# Nanobody mutations against a Sporomusa CAP domain-containing protein

Target, the CAP domain-containing protein from Sporomusa: MNKDRADNGLTALKSNVQLTKLAEDYAQDMIKRGYFSHYNPEGLSPFQRMNNAGITYKTAGENLAINTSVAAAEKAFMNSSGHRANILNSTYTDVGVGVVRSPGGSVYVVQEFISK

Starting nanobody (numbered sequentially, not by an antibody scheme): QVQLVESGGGLVQPGGSLRLSCAASGSISSSDLMGWYRQAPGKQRELVAHILGASLANYADSVKGRFTISRDNAKNTVYLQMNSLKPEDTAVYYCNEQKGVRALDKPDEDEDDSSWGQGTQVTVSS

In silico complex, binder last:
């Protein structure tokens, strides 16, 4: 992630504890309640979930992946234009990453981005 | 774009079994998330099971131990074996294909690059 930003002349994203907790909680919820979506069963978007967690931001974004391994998920993110666009967004300052393995063996990866 | 066609639905007695098939018009990538969803009248569509690769399957709690999802890449087909069927399993069952990645960066922007079949009716009644 930050290597690709450096290669494109961008500052590194700061690891953010609140965003990391949000990302891990969301990955666990998707596994527990059996969904793969930016919107939870209550219809809450990542923006609403950040607001509910008291996270302040100017702009925000979210990447989701489900794959066989973390390495495979990272490769899939960089091969997807929408996910690459979030990683290379020059306005973002902070990121949180959640990684959780499902009982079935698949890996869920959540990336939460904000600008302050 | 992959086209998906479901089959194998029908009327079955409680405790019975059915096997649903989902035929794809093109190659299904091992990185694609293949799934079965269902929608009963007056309810929202819900996940039943999904599978990544050959064997990484997850199930809704309501069907665990009764349903099995599988895929046969040589036939471009995904299956749902449904055992011990109950009246509560009555619904239209949909096959779904989606990429294993999603991105969102604007409140009003949805990314939906998934493919859906037209559905097959399953009715569990005595």
């Amino acid at each position: 992630m930050n290597k690709d930003r450096a290669d494109n002349g961008l500052t590194a994203l700061k690891s953010n504890v609140q965003l990391t907790k949000l990302a891990e909680d969301y990955a666990q919820d998707m596994i527990k309640r059996g969904y793969f979506s930016h919107y939870n069963p209550e219809g809450l978007s990542p923006f609403q979930r950040m607001n509910n967690a008291g996270i302040t931001y100017k702009t925000a974004g979210e990447n989701l992946a489900i794959n066989t391994s973390v390495a495979a998920a990272e490769k899939a993110f960089m091969n997807s234009s929408g996910h690459r666009a979030n990683i290379l967004n020059s306005t973002y300052t902070d990121v949180g990453v959640g990684v959780v393995r499902s009982p079935g063996g698949s890996v869920y990866v959540v990336q939460e981005f904000i600008s302050k | 774009q992959v086209q998906l066609v479901e089959s194998g639905g029908g009327l079955v007695q409680p405790g019975g079994s059915l096997r649903l098939s989902c035929a794809a018009s093109g190659s299904i990538s091992s990185s694609d998330l293949m799934g079965w969803y269902r929608q009963a009248p007056g309810k929202q569509r819900e996940l039943v099971a999904h599978i990544l690769g050959a064997s990484l399957a997850n199930y809704a709690d309501s069907v665990k131990g009764r349903f099995t999802i599988s895929r046969d890449n040589a036939k471009n087909t995904v299956y749902l074996q449904m055992n011990s069927l109950k009246p509560e399993d009555t619904a239209v069952y949909y096959c779904n294909e989606q990429k294993g990645v999603r991105a969102l960066d604007k409140p009003d922007e949805d990314e939906d690059d998934s493919s859906w079949g037209q559905g097959t009716q399953v009715t569990v009644s005595s």

All structures and binding effects described here are computed predictions, not measurements.

## R102Y and D105N

The first candidate, with R102Y and D105N in the nanobody's CDR3, is expected to bind about as well as the starting design, which remains the reference. Like arginine, Y102 lies against target F36, H38 and L64 and forms backbone hydrogen bonds with L64 and H83. It also reaches target S37, while N105 gains a hydrogen bond to target N86 and binder Q98 one to the F36 backbone. These additions bring no net predicted benefit.

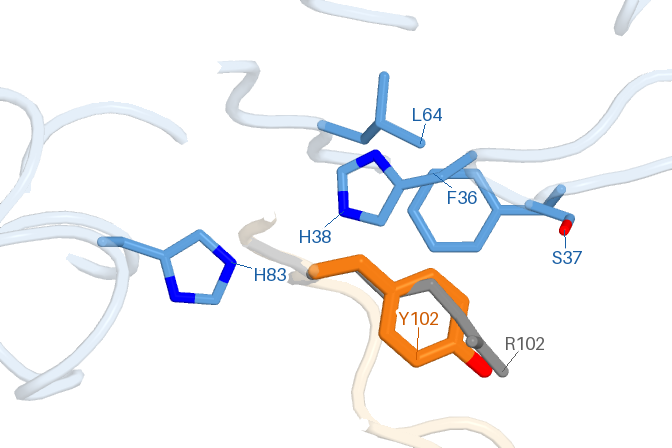
R102Y near target F36, H38, L64 and H83, with the old side chain gray, the new one orange and target residues blue. Dashes in these pictures mark polar contacts in a single prediction; the discussion ignores those that don't recur across predictions.

## K99Y and R102H

Together, K99Y and R102H in CDR3 are expected to hurt binding. Binder position 99 only grazes target F36 as either lysine or tyrosine, and H102 retains the packing and backbone hydrogen bonds of arginine. The contacts do not explain the decline.

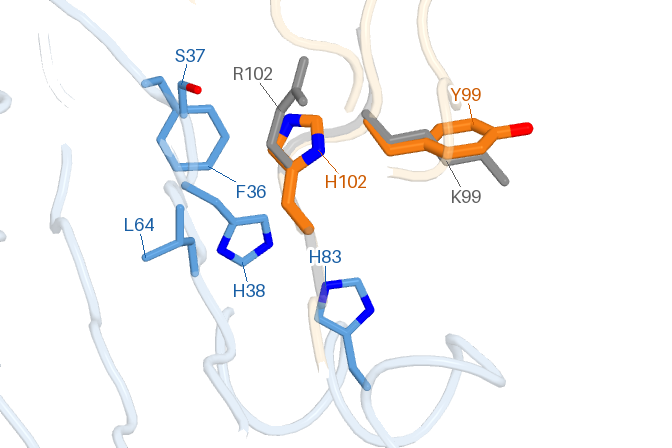
R102H and K99Y with target F36, H38, L64 and H83.

## L33M and N58T

The predicted effect of L33M in CDR1 with N58T in CDR2 is negative. M33 still packs against target I66 but leaves F36. Binder N58 forms hydrogen bonds to target S102, S106 and the G104 backbone, all of which T58 loses, perhaps because its shorter side chain cannot reach. The bond from binder H50 to target Y108 also disappears.

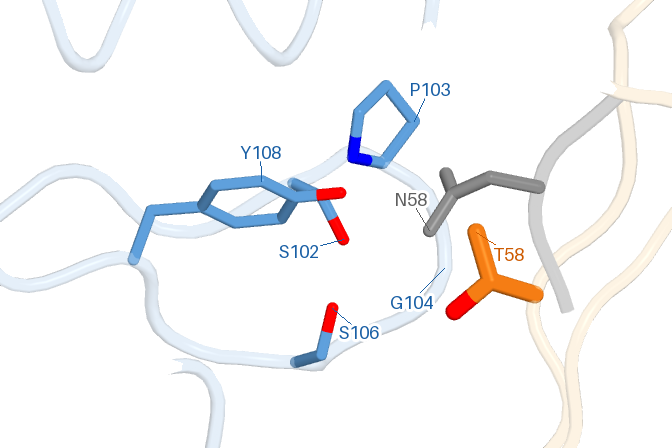
N58T beside target S102, G104, S106 and Y108.

## K99M and R102F

The candidate with K99M and R102F is expected to be a much weaker binder. It has no reliably modelled placement on the target, so its contacts cannot be compared. Both mutations replace a positive CDR3 side chain with a hydrophobic one, but their effects cannot be separated.

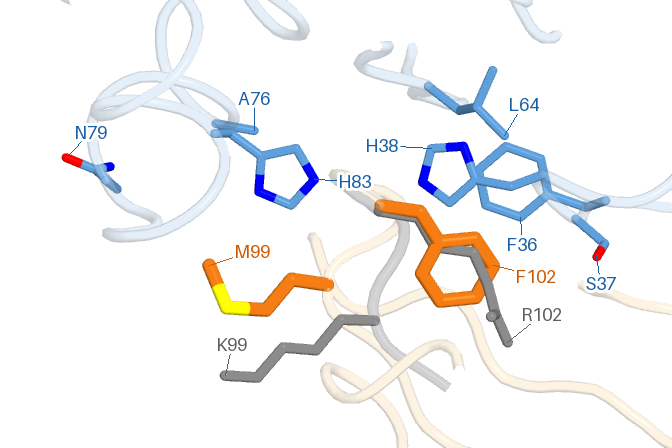
R102F and K99M with target F36, H38, L64 and H83.

## L56T and K106M

Combining L56T in CDR2 with K106M in CDR3 is expected to hurt considerably. In the reference, binder L56 rests on target T68, G105 and S106, whereas binder K106 only brushes target F47. A smaller, more polar threonine may cover the first patch poorly, although the modelled complex is too uncertain to confirm this.

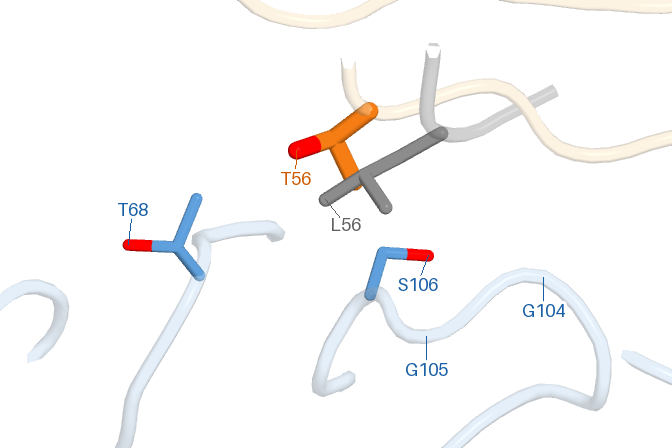
L56T near target T68, G104, G105 and S106.

## L56N and E109D

With L56N and the CDR3 mutation E109D, the candidate is expected to be a weaker binder. N56 makes only glancing contact with the target patch that leucine covers, consistent with a preference for nonpolar bulk there. The shorter D109 loses a faint contact with target Y39, and binder L33 no longer packs against target I66.

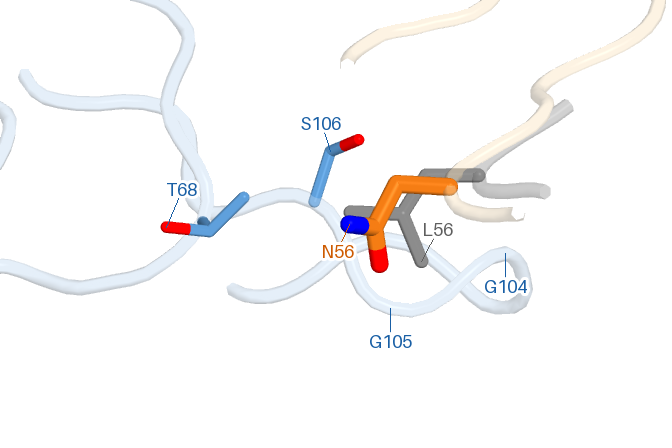
L56N near target T68, G104, G105 and S106.

## A57N and V101M

A57N in CDR2 and V101M in CDR3 have a negative predicted effect. Binder V101 sits among target A65, A76, F77 and H83, and methionine keeps all but A65. N57 remains marginal to the interface, but its neighbor N58 loses hydrogen bonds to target S102 and G104. Disturbance of CDR2 is therefore as plausible a cause as the fit of methionine.

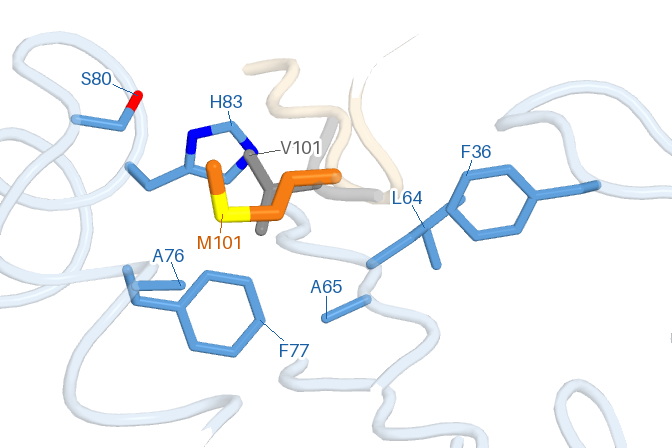
V101M among target A65, A76, F77 and H83.

## L56N, L104F and D105K

The combination of L56N, L104F and D105K is expected to hurt, and the way it docks is uncertain. In the reference, binder L104 fits against target H38, Y39, P46 and F47, where a rigid ring might be hard to accommodate. However, D105K reverses a neighboring charge and L56N already appears in one unfavorable candidate, so phenylalanine cannot be singled out.

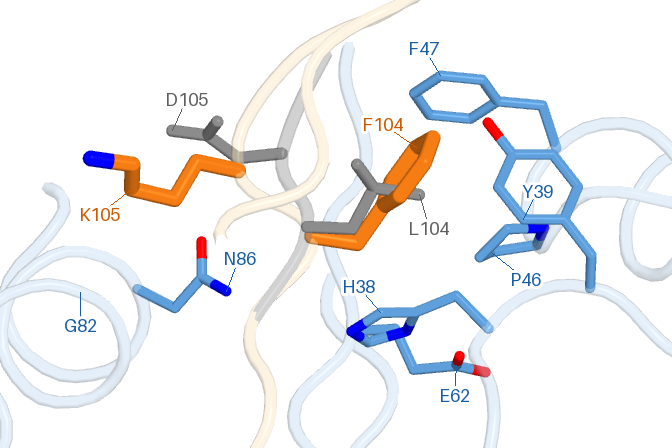
L104F and D105K with target H38, Y39, P46, F47 and N86.

## N58D and G100S

N58D in CDR2 and G100S in CDR3 are together expected to help, and both carry forward in the new reference. D58 keeps the hydrogen bonds to target S102 and the G104 backbone, although both it and binder L56 lose their hold on target S106. S100 preserves the backbone pairing with target I66. No contact is gained to explain the improvement. A carboxylate may accept these hydrogen bonds better, or serine may stiffen the loop.

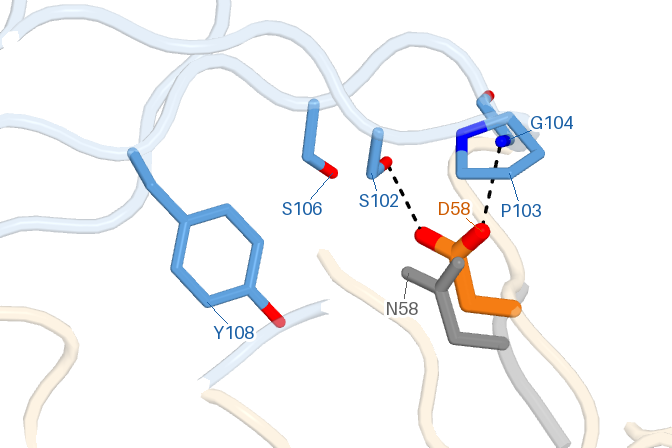
N58D beside target S102, G104 and S106.

## R102G and D105G

Introducing R102G and D105G is expected to give a weaker binder. G102 keeps its backbone hydrogen bonds and adds one to target H38, but gives up all packing on target F36, S37, H38 and L64. G105, like aspartate, makes little contact. Gains at binder Q98, S100 and L104 do not compensate, suggesting that the missing side chain or a more flexible loop is costly.

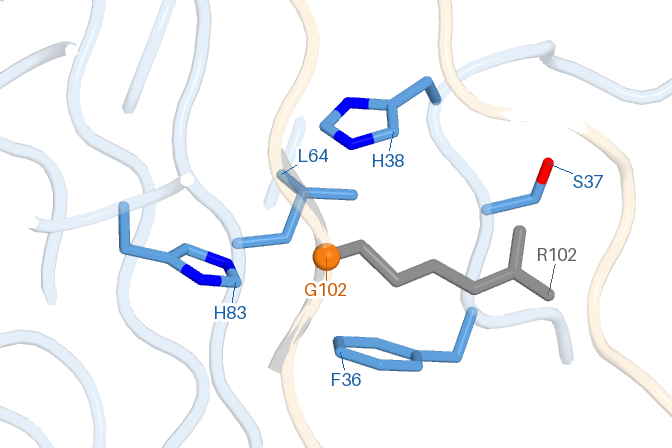
R102G near target F36, S37, H38, L64 and H83.

## V101I and L104M

The predicted effect of V101I with L104M is positive, and this candidate becomes the reference. I101 meets the same target residues as valine (A65, A76, F77 and H83) with one more carbon, which may fill the site better. M104 keeps leucine's contacts, extends the packing to target Y39 and adds a backbone hydrogen bond to target N86. Its long, flexible side chain plausibly suits this ring-lined surface, though either mutation could supply the gain.

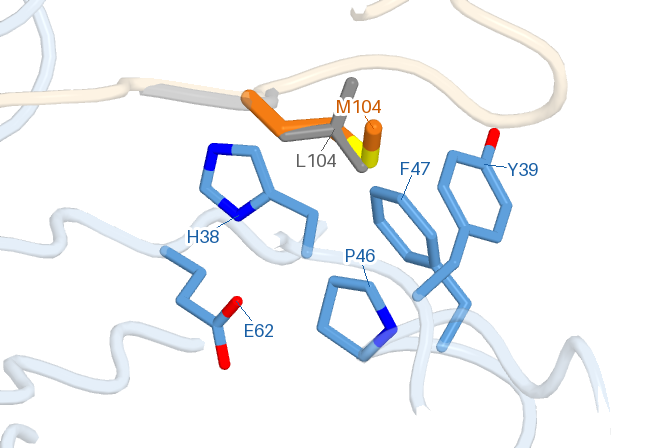
L104M against target H38, Y39, P46 and F47.

## D58E, S100L and P107L

D58E, S100L and P107L are jointly expected to hurt. E58 and L100 retain their predecessors' hydrogen bonds, but L107 loses proline's packing on target F47, and binder L52 loses its packing on target I66. Binder K106 moves onto F47 and pairs with the target A60 backbone, while binder E109 bonds to target Y39 through its side chain instead of its backbone. These mixed changes point to no single cause.

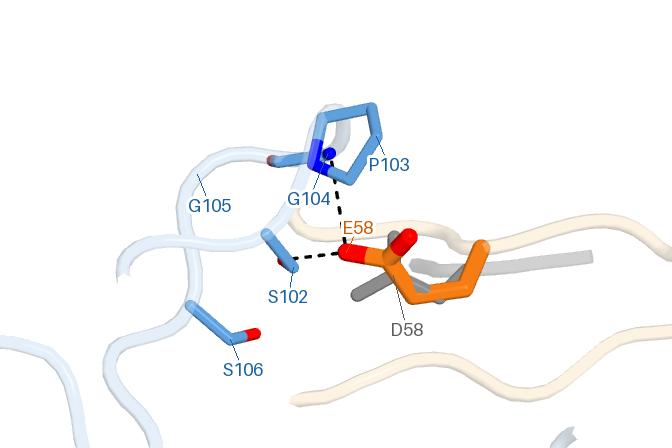
D58E beside target S102, G104 and S106.

## L56P and D58N

The CDR2 pair L56P and D58N is expected to produce a weaker binder. P56 exchanges leucine's packing on target T68, G105 and S106 for a backbone hydrogen bond to S106. N58 leaves target S102 and G104 for the target I31 backbone, and binder H50 loses target Y108, despite new contacts at binder L33 and A57. Because asparagine reaches S102 and G104 in the starting design, proline is the likelier source of the rearrangement.

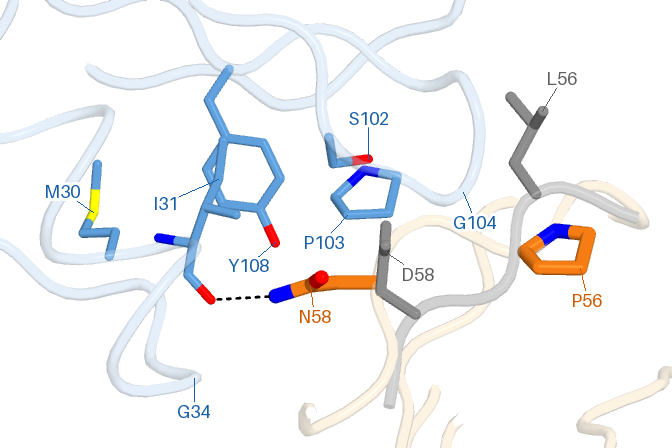
D58N and L56P with target I31, S102, G104 and Y108.

## L33Y and S100T

L33Y with S100T is expected to leave binding about the same, so the reference stands. Y33 packs on target I66, which leucine only skims in this reference, and forms a hydrogen bond to target Y108. Binder H50 loses its own bond to Y108, so the gain and loss may cancel. T100 maintains the backbone pairing with I66.

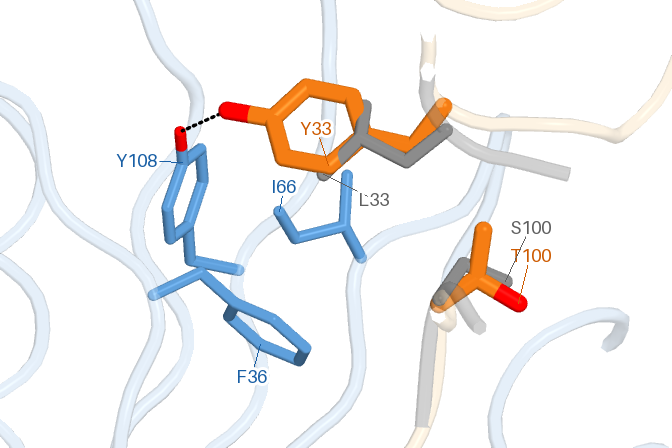
S100T and L33Y with target F36, I66 and Y108.

## R102Y, A103S and P107A

The candidate with R102Y, A103S and P107A is expected to be a stronger binder and becomes the reference. Y102 keeps the packing and backbone bonds of arginine, and binder Q98 takes over its hydrogen bond to the target F36 backbone. S103, like alanine, fits against target G82 and H83. A107 relinquishes target F47 to binder K106, and binder E109 switches to a side-chain bond with target Y39. Similar shifts accompany the unfavorable P107L candidate, and R102Y is neutral when paired with D105N, so the source of the gain is unresolved.

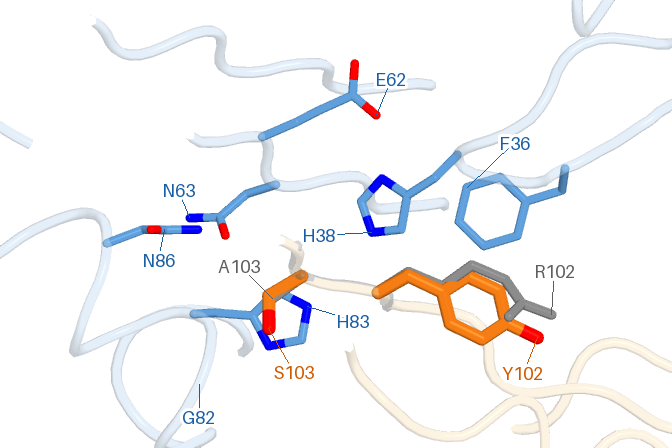
R102Y and A103S with target F36, H38, G82 and H83.

## D32N and M104L

D32N in CDR1 with the reversion M104L has a negative predicted effect. Binder position 32 makes no lasting target contact as either residue. L104 keeps all the backbone hydrogen bonds but loses packing on target Y39. This supports a role for methionine's reach, although an indirect effect of D32N is possible.

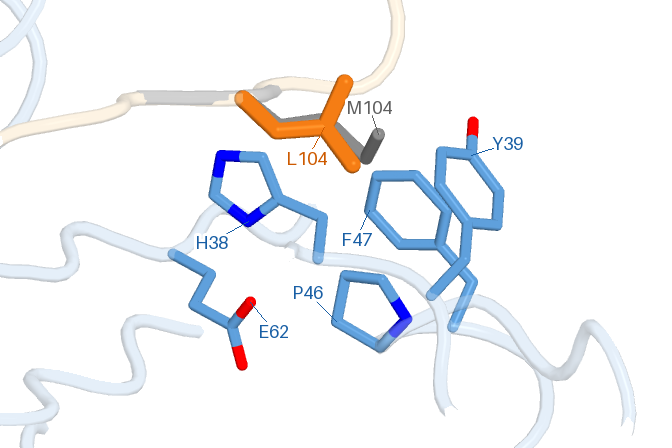
M104L against target H38, Y39, P46 and F47.

## I101T, Y102R and M104L

I101T, Y102R and M104L are expected to hurt greatly. T101 trades target A76 for A65 and places a hydroxyl in a largely nonpolar site. R102 packs on target S37 instead of L64 and reclaims the F36 bond from binder Q98. L104 loses target Y39 and N86, and binder E109 also releases Y39. Since R102 and L104 occur in earlier references, threonine is a reasonable suspect for the size of the decline, but it is not tested alone.

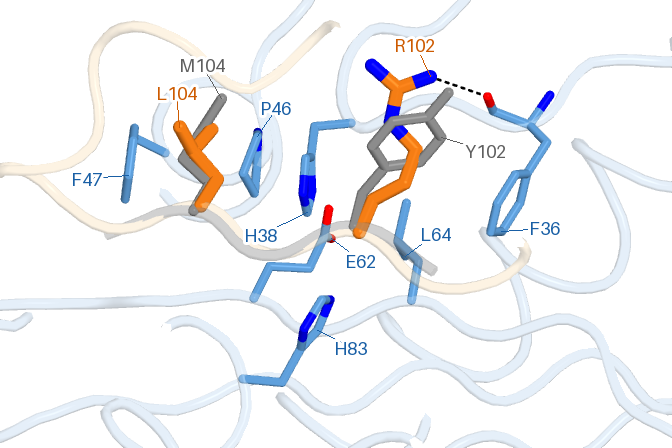
M104L and Y102R with target F36, H38, P46, F47 and L64.

## Final design and target preferences

The best design carries N58D, G100S, V101I, R102Y, A103S, L104M and P107A. It has a confidently modelled interface and is expected to be a much stronger binder than the starting nanobody.

Final sequence: QVQLVESGGGLVQPGGSLRLSCAASGSISSSDLMGWYRQAPGKQRELVAHILGASLADYADSVKGRFTISRDNAKNTVYLQMNSLKPEDTAVYYCNEQKSIYSMDKADEDEDDSSWGQGTQVTVSS

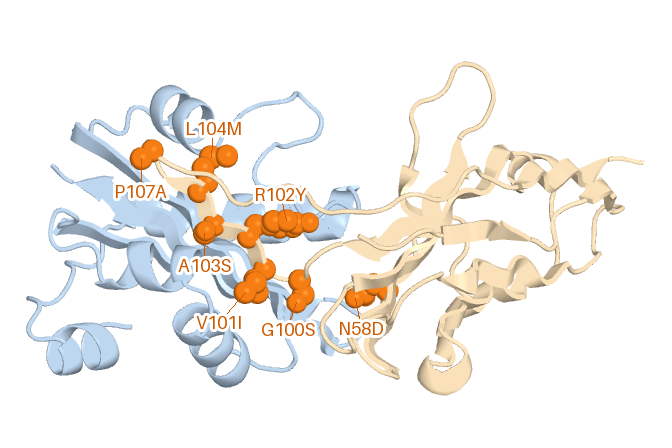
The final complex, with the target pale blue, the binder pale orange and side chains that differ from the start as orange spheres.

The predictions favor an interface centered on binder positions 100 to 104, whose backbone forms hydrogen bonds with target I66, L64, E62, H38, H83 and N86. Within this stretch, they favor isoleucine at 101 against target A76 and F77, tyrosine or arginine at 102 across F36, H38 and L64, and methionine at 104 reaching Y39, P46 and F47. Serine suits binder positions 100 and 103. Around this core, binder Q98 and L33 engage target F36, while binder K106 and E109 contact target F47 and Y39, respectively.

In CDR2, the predictions favor leucine at 56 against target T68 and G105, and a short hydrogen-bond acceptor such as aspartate at 58 for target S102 and G104. Binder L52 covers target I66 and N67, and binder H50 bonds to target Y108.

Substitutions to avoid include polar residues or proline at binder position 56, threonine at 58 or 101, and glycine, histidine or phenylalanine at 102. Each appears only alongside other mutations, so these cautions are inferences from combined effects.